# Nanobody side chains at the surface of a bacterial ankyrin repeat protein

This site on a bacterial ankyrin repeat protein mixes exposed leucines with charged side chains and polar loop backbone. A binder must cover the nonpolar surface while providing partners for the polar groups it buries.

Target: MAQENPYLLHILIRNLNQDNLEGSLEKIRKLLEKSPNCVNRQDETGNTPLHYLAGLQPHKPGPRITVFASPVKTRRGVHPDDLQNLASELITTHGADPNLKNKTGLLPVDLLSSDSVEFNKILSSPPNSPPRSPISASA

Starting nanobody: EVQLVESGGGLVQAGGSLGLSCSASGLDYPFILMGWYRQAPGKQREFVARIPINGRTEYADTVKGRFTISRDNAKNTVYLQMNSLKPEDTAVYYCSSEDFDFRTYWGQGTLVTVSS

Co-folded model of the target and the binder:
Amino acid sequence: MAQENPYLLHILIRNLNQDNLEGSLEKIRKLLEKSPNCVNRQDETGNTPLHYLAGLQPHKPGPRITVFASPVKTRRGVHPDDLQNLASELITTHGADPNLKNKTGLLPVDLLSSDSVEFNKILSSPPNSPPRSPISASA
Amino acid sequence: EVQLVESGGGLVQAGGSLGLSCSASGLDYPFILMGWYRQAPGKQREFVARIPINGRTEYADTVKGRFTISRDNAKNTVYLQMNSLKPEDTAVYYCSSEDFDFRTYWGQGTLVTVSS
Repeated sequence: MAQENPYLLHILIRNLNQDNLEGSLEKIRKLLEKSPNCVNRQDETGNTPLHYLAGLQPHKPGPRITVFASPVKTRRGVHPDDLQNLASELITTHGADPNLKNKTGLLPVDLLSSDSVEFNKILSSPPNSPPRSPISASA
Repeated sequence: EVQLVESGGGLVQAGGSLGLSCSASGLDYPFILMGWYRQAPGKQREFVARIPINGRTEYADTVKGRFTISRDNAKNTVYLQMNSLKPEDTAVYYCSSEDFDFRTYWGQGTLVTVSS
């Protein structure tokens, strides 16, 4: 059972930009048709594909100096609407779970600023309400 | 090159208050996560508080109600307000951050000493 890369979905999302958006969306959809289990796979950092998608939403750069000497990726060409539409599709069509925490305890929604009202709504929609009993003291 | 520099450490009497800050340079974007850890002499480094970019704070049980974490994304700075300090809070306090590539960065630490 040769498996190419179990994290190909993570890579496709992580590398989205305005030049590759349409082609990458097609690859993402084909990948999910073949391998639907990858939608909630957690990598070495515990990140799901939704973590990487939420992490593409650039915050406003400060009014200060912009420095591009580091490997920090600036994805300014991908409109927030396109990221939000993909997140909604991953959740509603492909069963992505926005409630999985990575190894530092972050949910995908934790990577968004409060200014991202619609994206916050999409990533905050629980599939079912968790129990609120005392045994959920981990809450 | 990302650099984190803590400040505000010092000597304070038990029951007192102290504010720490940590300024980041070398990155034009806010970090997805900023936080504080501490290491007392002869002990392992332990989690104190963290604040993601969305402001959903989390605290260690030992500091809840006494410590408050906050951040200023325009200055790329995280703060720790420490109230009702105890001798057990004596430690070197380390600033931490995580960028949008999920890389973790550490400061060099600032010493907080709480005397009886």

Numbering is sequential along each chain, with no antibody scheme. All structures, and all judgments of whether binding rises, falls or holds, are computed rather than measured. Each design is made from and compared with the running best, initially the starting nanobody.

## 1. N54K

Binder N54, in CDR2, hydrogen-bonds to and packs against target D110. Lysine is predicted to impair binding severely. No reliable pose emerges; despite its complementary charge, lysine may be too long for this close contact.

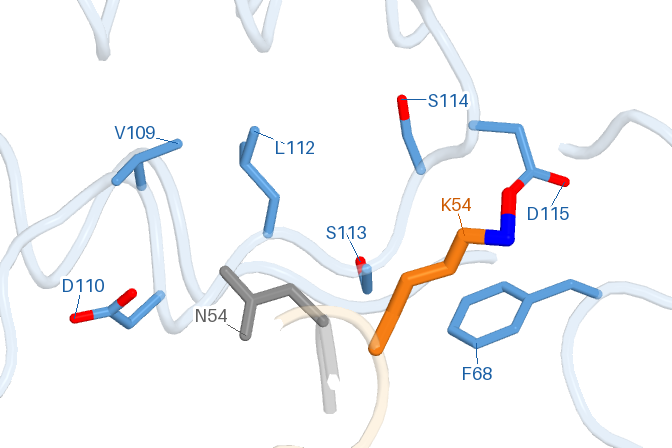
N54K near target D110, L112 and S113, with the old side chain gray, the new orange and target residues blue. Dashes in these pictures mark polar contacts in a single prediction; the discussion ignores those that don't recur across predictions.

## 2. F100Y

In CDR3, F100 rests against target G55. With tyrosine, predicted affinity increases, and this design becomes the running best. Y100 keeps G55 and adds target H59 and R75, whose polar surroundings probably suit a hydroxyl-bearing ring.

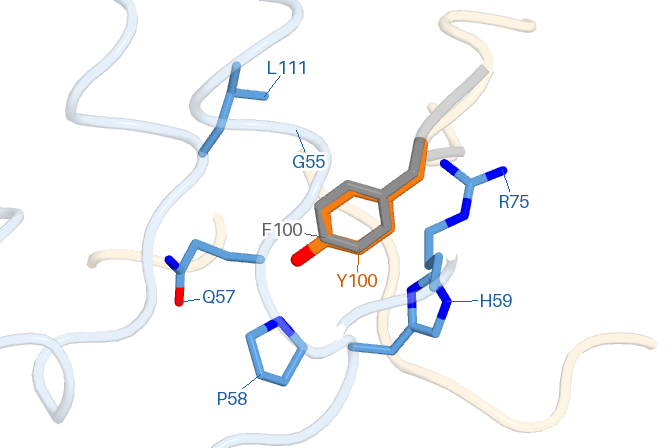
F100Y with target G55, H59 and R75.

## 3. I32A

CDR1 residue I32 packs against target L106 and L111. Alanine is predicted to improve binding and joins Y100 in the running best. A32 only grazes target D110 and L111, but binder I53 gains target S113, Y100 reaches L111, and D101 forms a salt bridge with R76. Removing bulk may let neighboring residues settle closer.

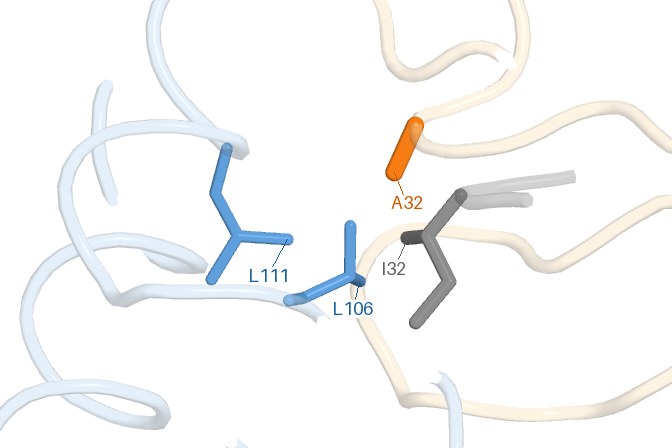
I32A beside target L106 and L111.

## 4. D28Y

D28, in CDR1, only brushes target P61. Predicted affinity decreases sharply with tyrosine. The ring skims target K60, P61, G62 and I65, and binder D101 loses its salt bridge to R76. An aromatic group apparently finds no firm seat here.

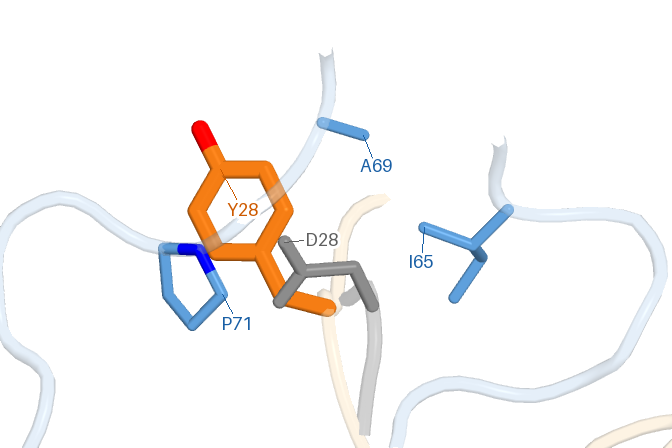
D28Y with target I65, A69 and P71, the old binder overlaid on the new pose.

## 5. P52V

CDR2 residue P52 lies against target L106 and D110. Valine is predicted to impair binding. The pose shifts, both contacts loosen, and binder N54 no longer packs on D110; the D101 salt bridge also disappears. Proline's rigid ring may hold the loop in register.

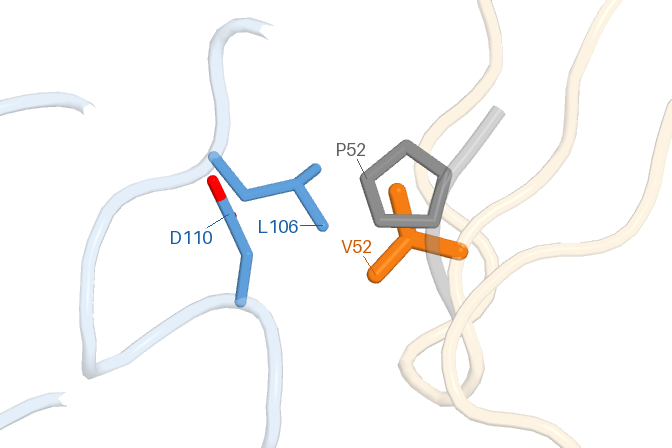
P52V facing target L106 and D110.

## 6. F102L

F102, in CDR3, packs among target N47, H51, Y52 and L111. Leucine brings a large decrease in predicted affinity. The model yields no dependable pose, suggesting that this partly aromatic patch needs a broad, flat ring.

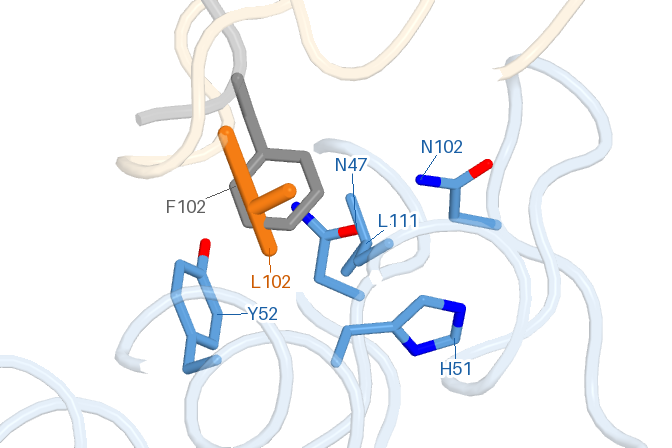
F102L among target N47, H51, Y52 and L111.

## 7. R50Y

R50, in CDR2, hydrogen-bonds to the backbone of target T104. Tyrosine leaves predicted affinity essentially unchanged, so the running best keeps arginine. Y50 packs against target T104 and L106 and hydrogen-bonds to the G105 backbone, plausibly exchanging one polar anchor for another.

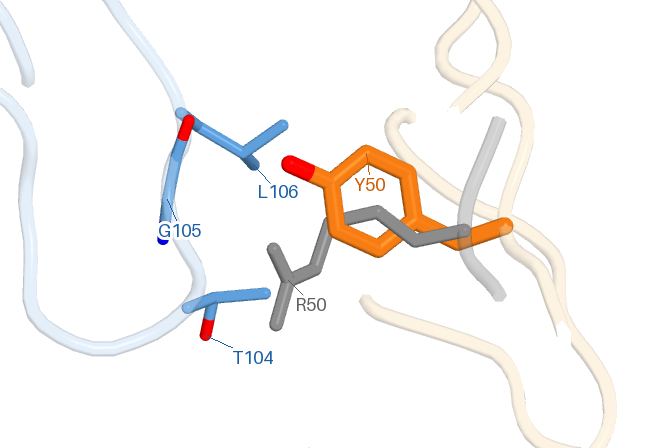
R50Y alongside target T104, G105 and L106.

## 8. A32R

Binder A32 makes only glancing contact with target D110 and L111. Arginine is predicted to impair binding greatly, and no credible pose results. Since alanine also outperforms isoleucine, space here is probably tight, despite the nearby acid.

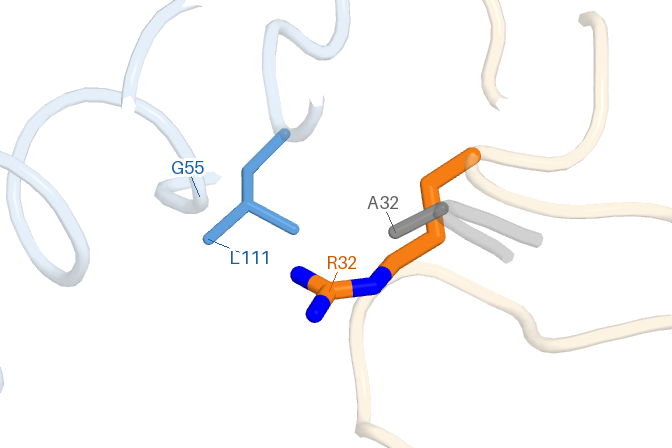
A32R near target G55 and L111.

## 9. P52T

Threonine replaces the CDR2 proline that packs on target L106 and D110. Predicted affinity decreases. T52 scarcely reaches either residue, binder N54 trades D110 for the backbone of target L112 and S114, and the D101 salt bridge is lost. As with valine, a branched side chain seems unable to preserve the loop's placement.

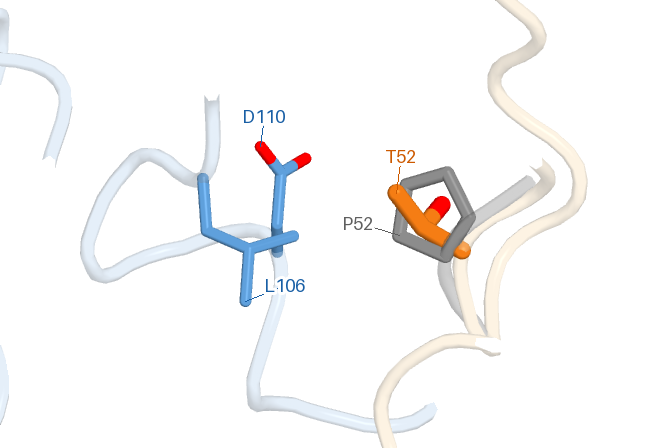
P52T with target L106 and D110.

## 10. R50L

Leucine takes the place of binder R50, a hydrogen-bond donor to the target T104 backbone. This replacement is predicted to impair binding markedly. L50 hardly meets target T104 and G105, although binder Y29 gains H59. Arginine and tyrosine both offer reach and a donor, and leucine probably suffers from lacking them.

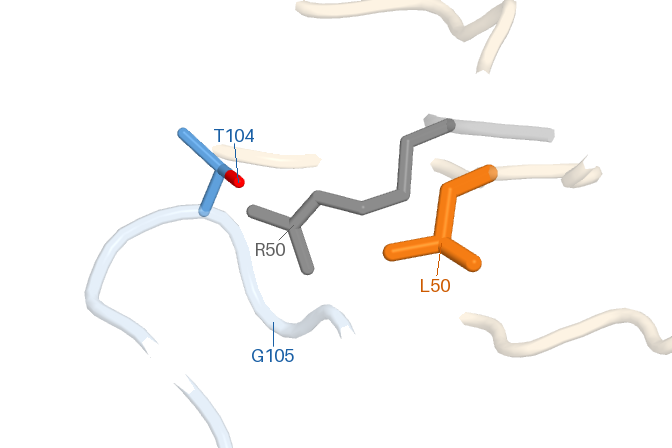
R50L opposite target T104 and G105.

## 11. R56Y

CDR2 residue R56 forms a salt bridge with target D110 and hydrogen-bonds to the G105 backbone, while lying near the like-charged K101. With tyrosine, predicted affinity decreases steeply, and the pose becomes uncertain. Arginine's two polar interactions likely outweigh any repulsion from K101.

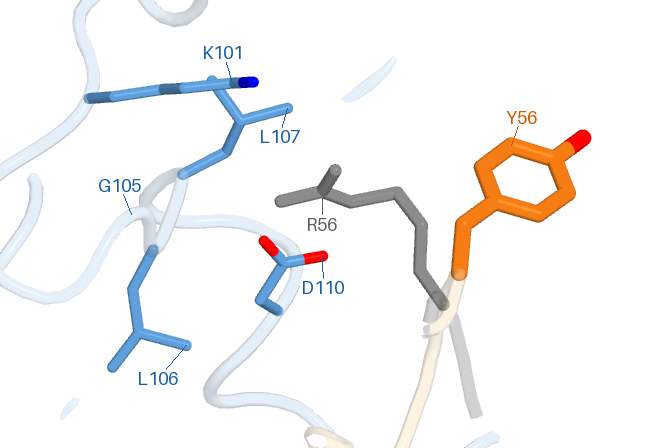
R56Y near target K101, G105 and D110, the variant overlaid on the earlier pose.

## 12. L33T

L33, in CDR1, packs against target L106. Threonine is predicted to impair binding. T33 still touches L106, so the contacts alone do not explain the loss; a smaller, more polar side chain may cover that leucine less well.

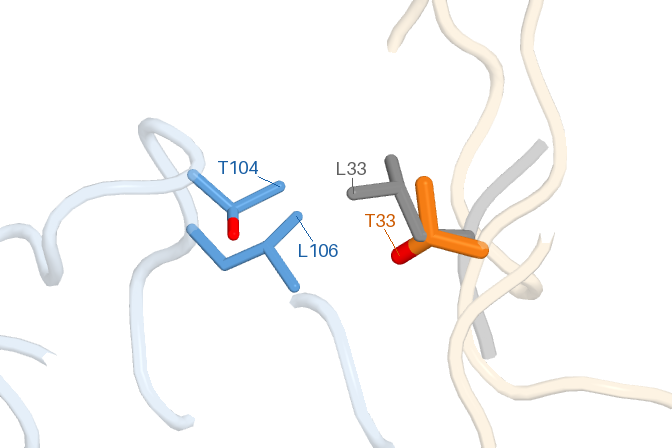
L33T beside target T104 and L106.

## 13. E58Q

CDR2 residue E58 forms a salt bridge with target K101. Glutamine is predicted to preserve binding at about the same level, and the running best stands. Q58 only skirts target K101, T104 and G105, suggesting that the salt bridge contributes little.

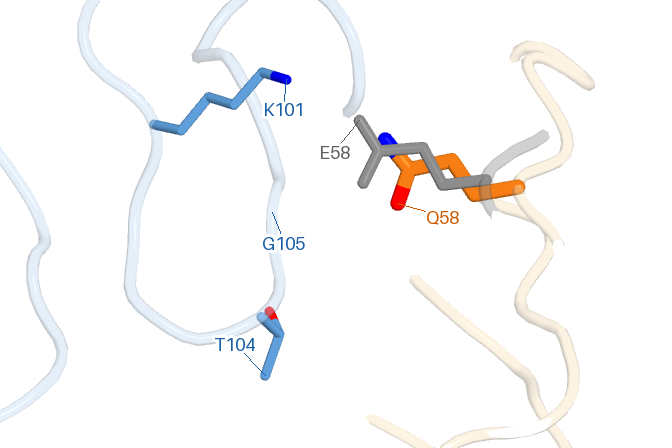
E58Q with target K101, T104 and G105.

## 14. N54I

Isoleucine replaces binder N54, which hydrogen-bonds to and packs against target D110. A large decrease in affinity is predicted, without a trustworthy pose. Isoleucine cannot donate a side-chain hydrogen bond; taken with lysine, this suggests a need for both polarity and compactness.

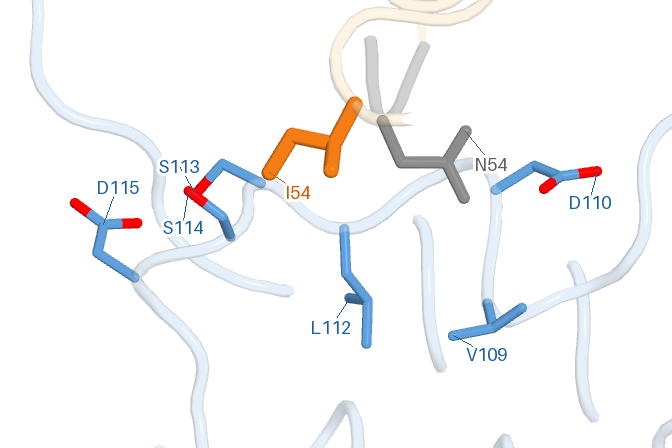
N54I near target D110, L112 and S113, the variant overlaid on the earlier pose.

## 15. P30G

P30, in CDR1, has no persistent target contact. Glycine is predicted to improve binding and enters the running best. G30 also lacks steady contact, but binder D28 gains packing and a salt bridge with target K60, and Y29 packs on H59. A more flexible backbone probably lets these neighbors approach.

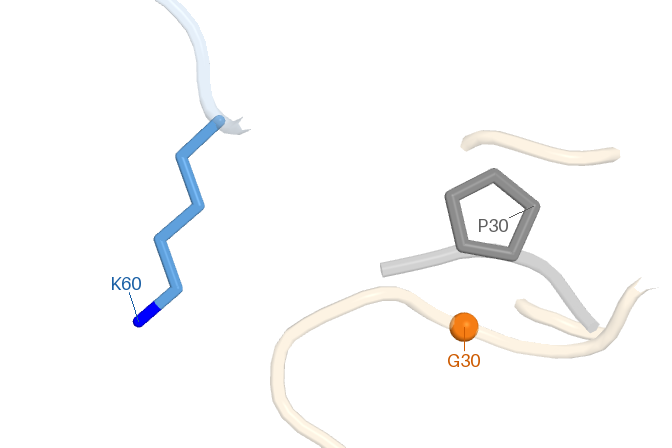
P30G with target K60.

## What the target asks of a binder

The best design overall carries P30G/I32A/F100Y. Its interface is modelled with confidence, and its predicted affinity is far above that of the starting nanobody.

Final sequence: EVQLVESGGGLVQAGGSLGLSCSASGLDYGFALMGWYRQAPGKQREFVARIPINGRTEYADTVKGRFTISRDNAKNTVYLQMNSLKPEDTAVYYCSSEDYDFRTYWGQGTLVTVSS

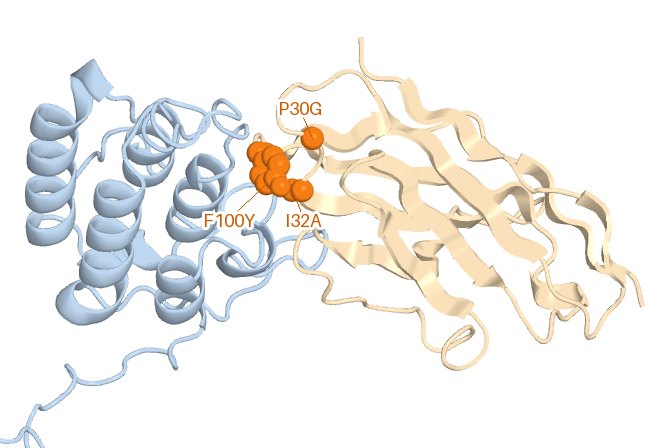
The final complex, with the target pale blue, the binder pale orange and side chains differing from the start as orange spheres.

The predictions favor a polar grip on target D110 from binder N54 and R56, with P52 packed alongside and L33 covering target L106. Binder position 50 suits a long donor, arginine or tyrosine, that reaches the target backbone at T104 or G105. Position 58 can do without its charge.

In CDR3, the predictions favor aromatic rings: F102 against target N47, H51, Y52 and L111, and Y100, which finally contacts P58, R75 and L111. In CDR1, they favor alanine at 32 and glycine at 30, with D28 paired to target K60.

They disfavor bulk at binder position 32, tyrosine at 28 or 56, lysine or isoleucine at 54, leucine at 50 or 102, threonine at 33, and valine or threonine at 52.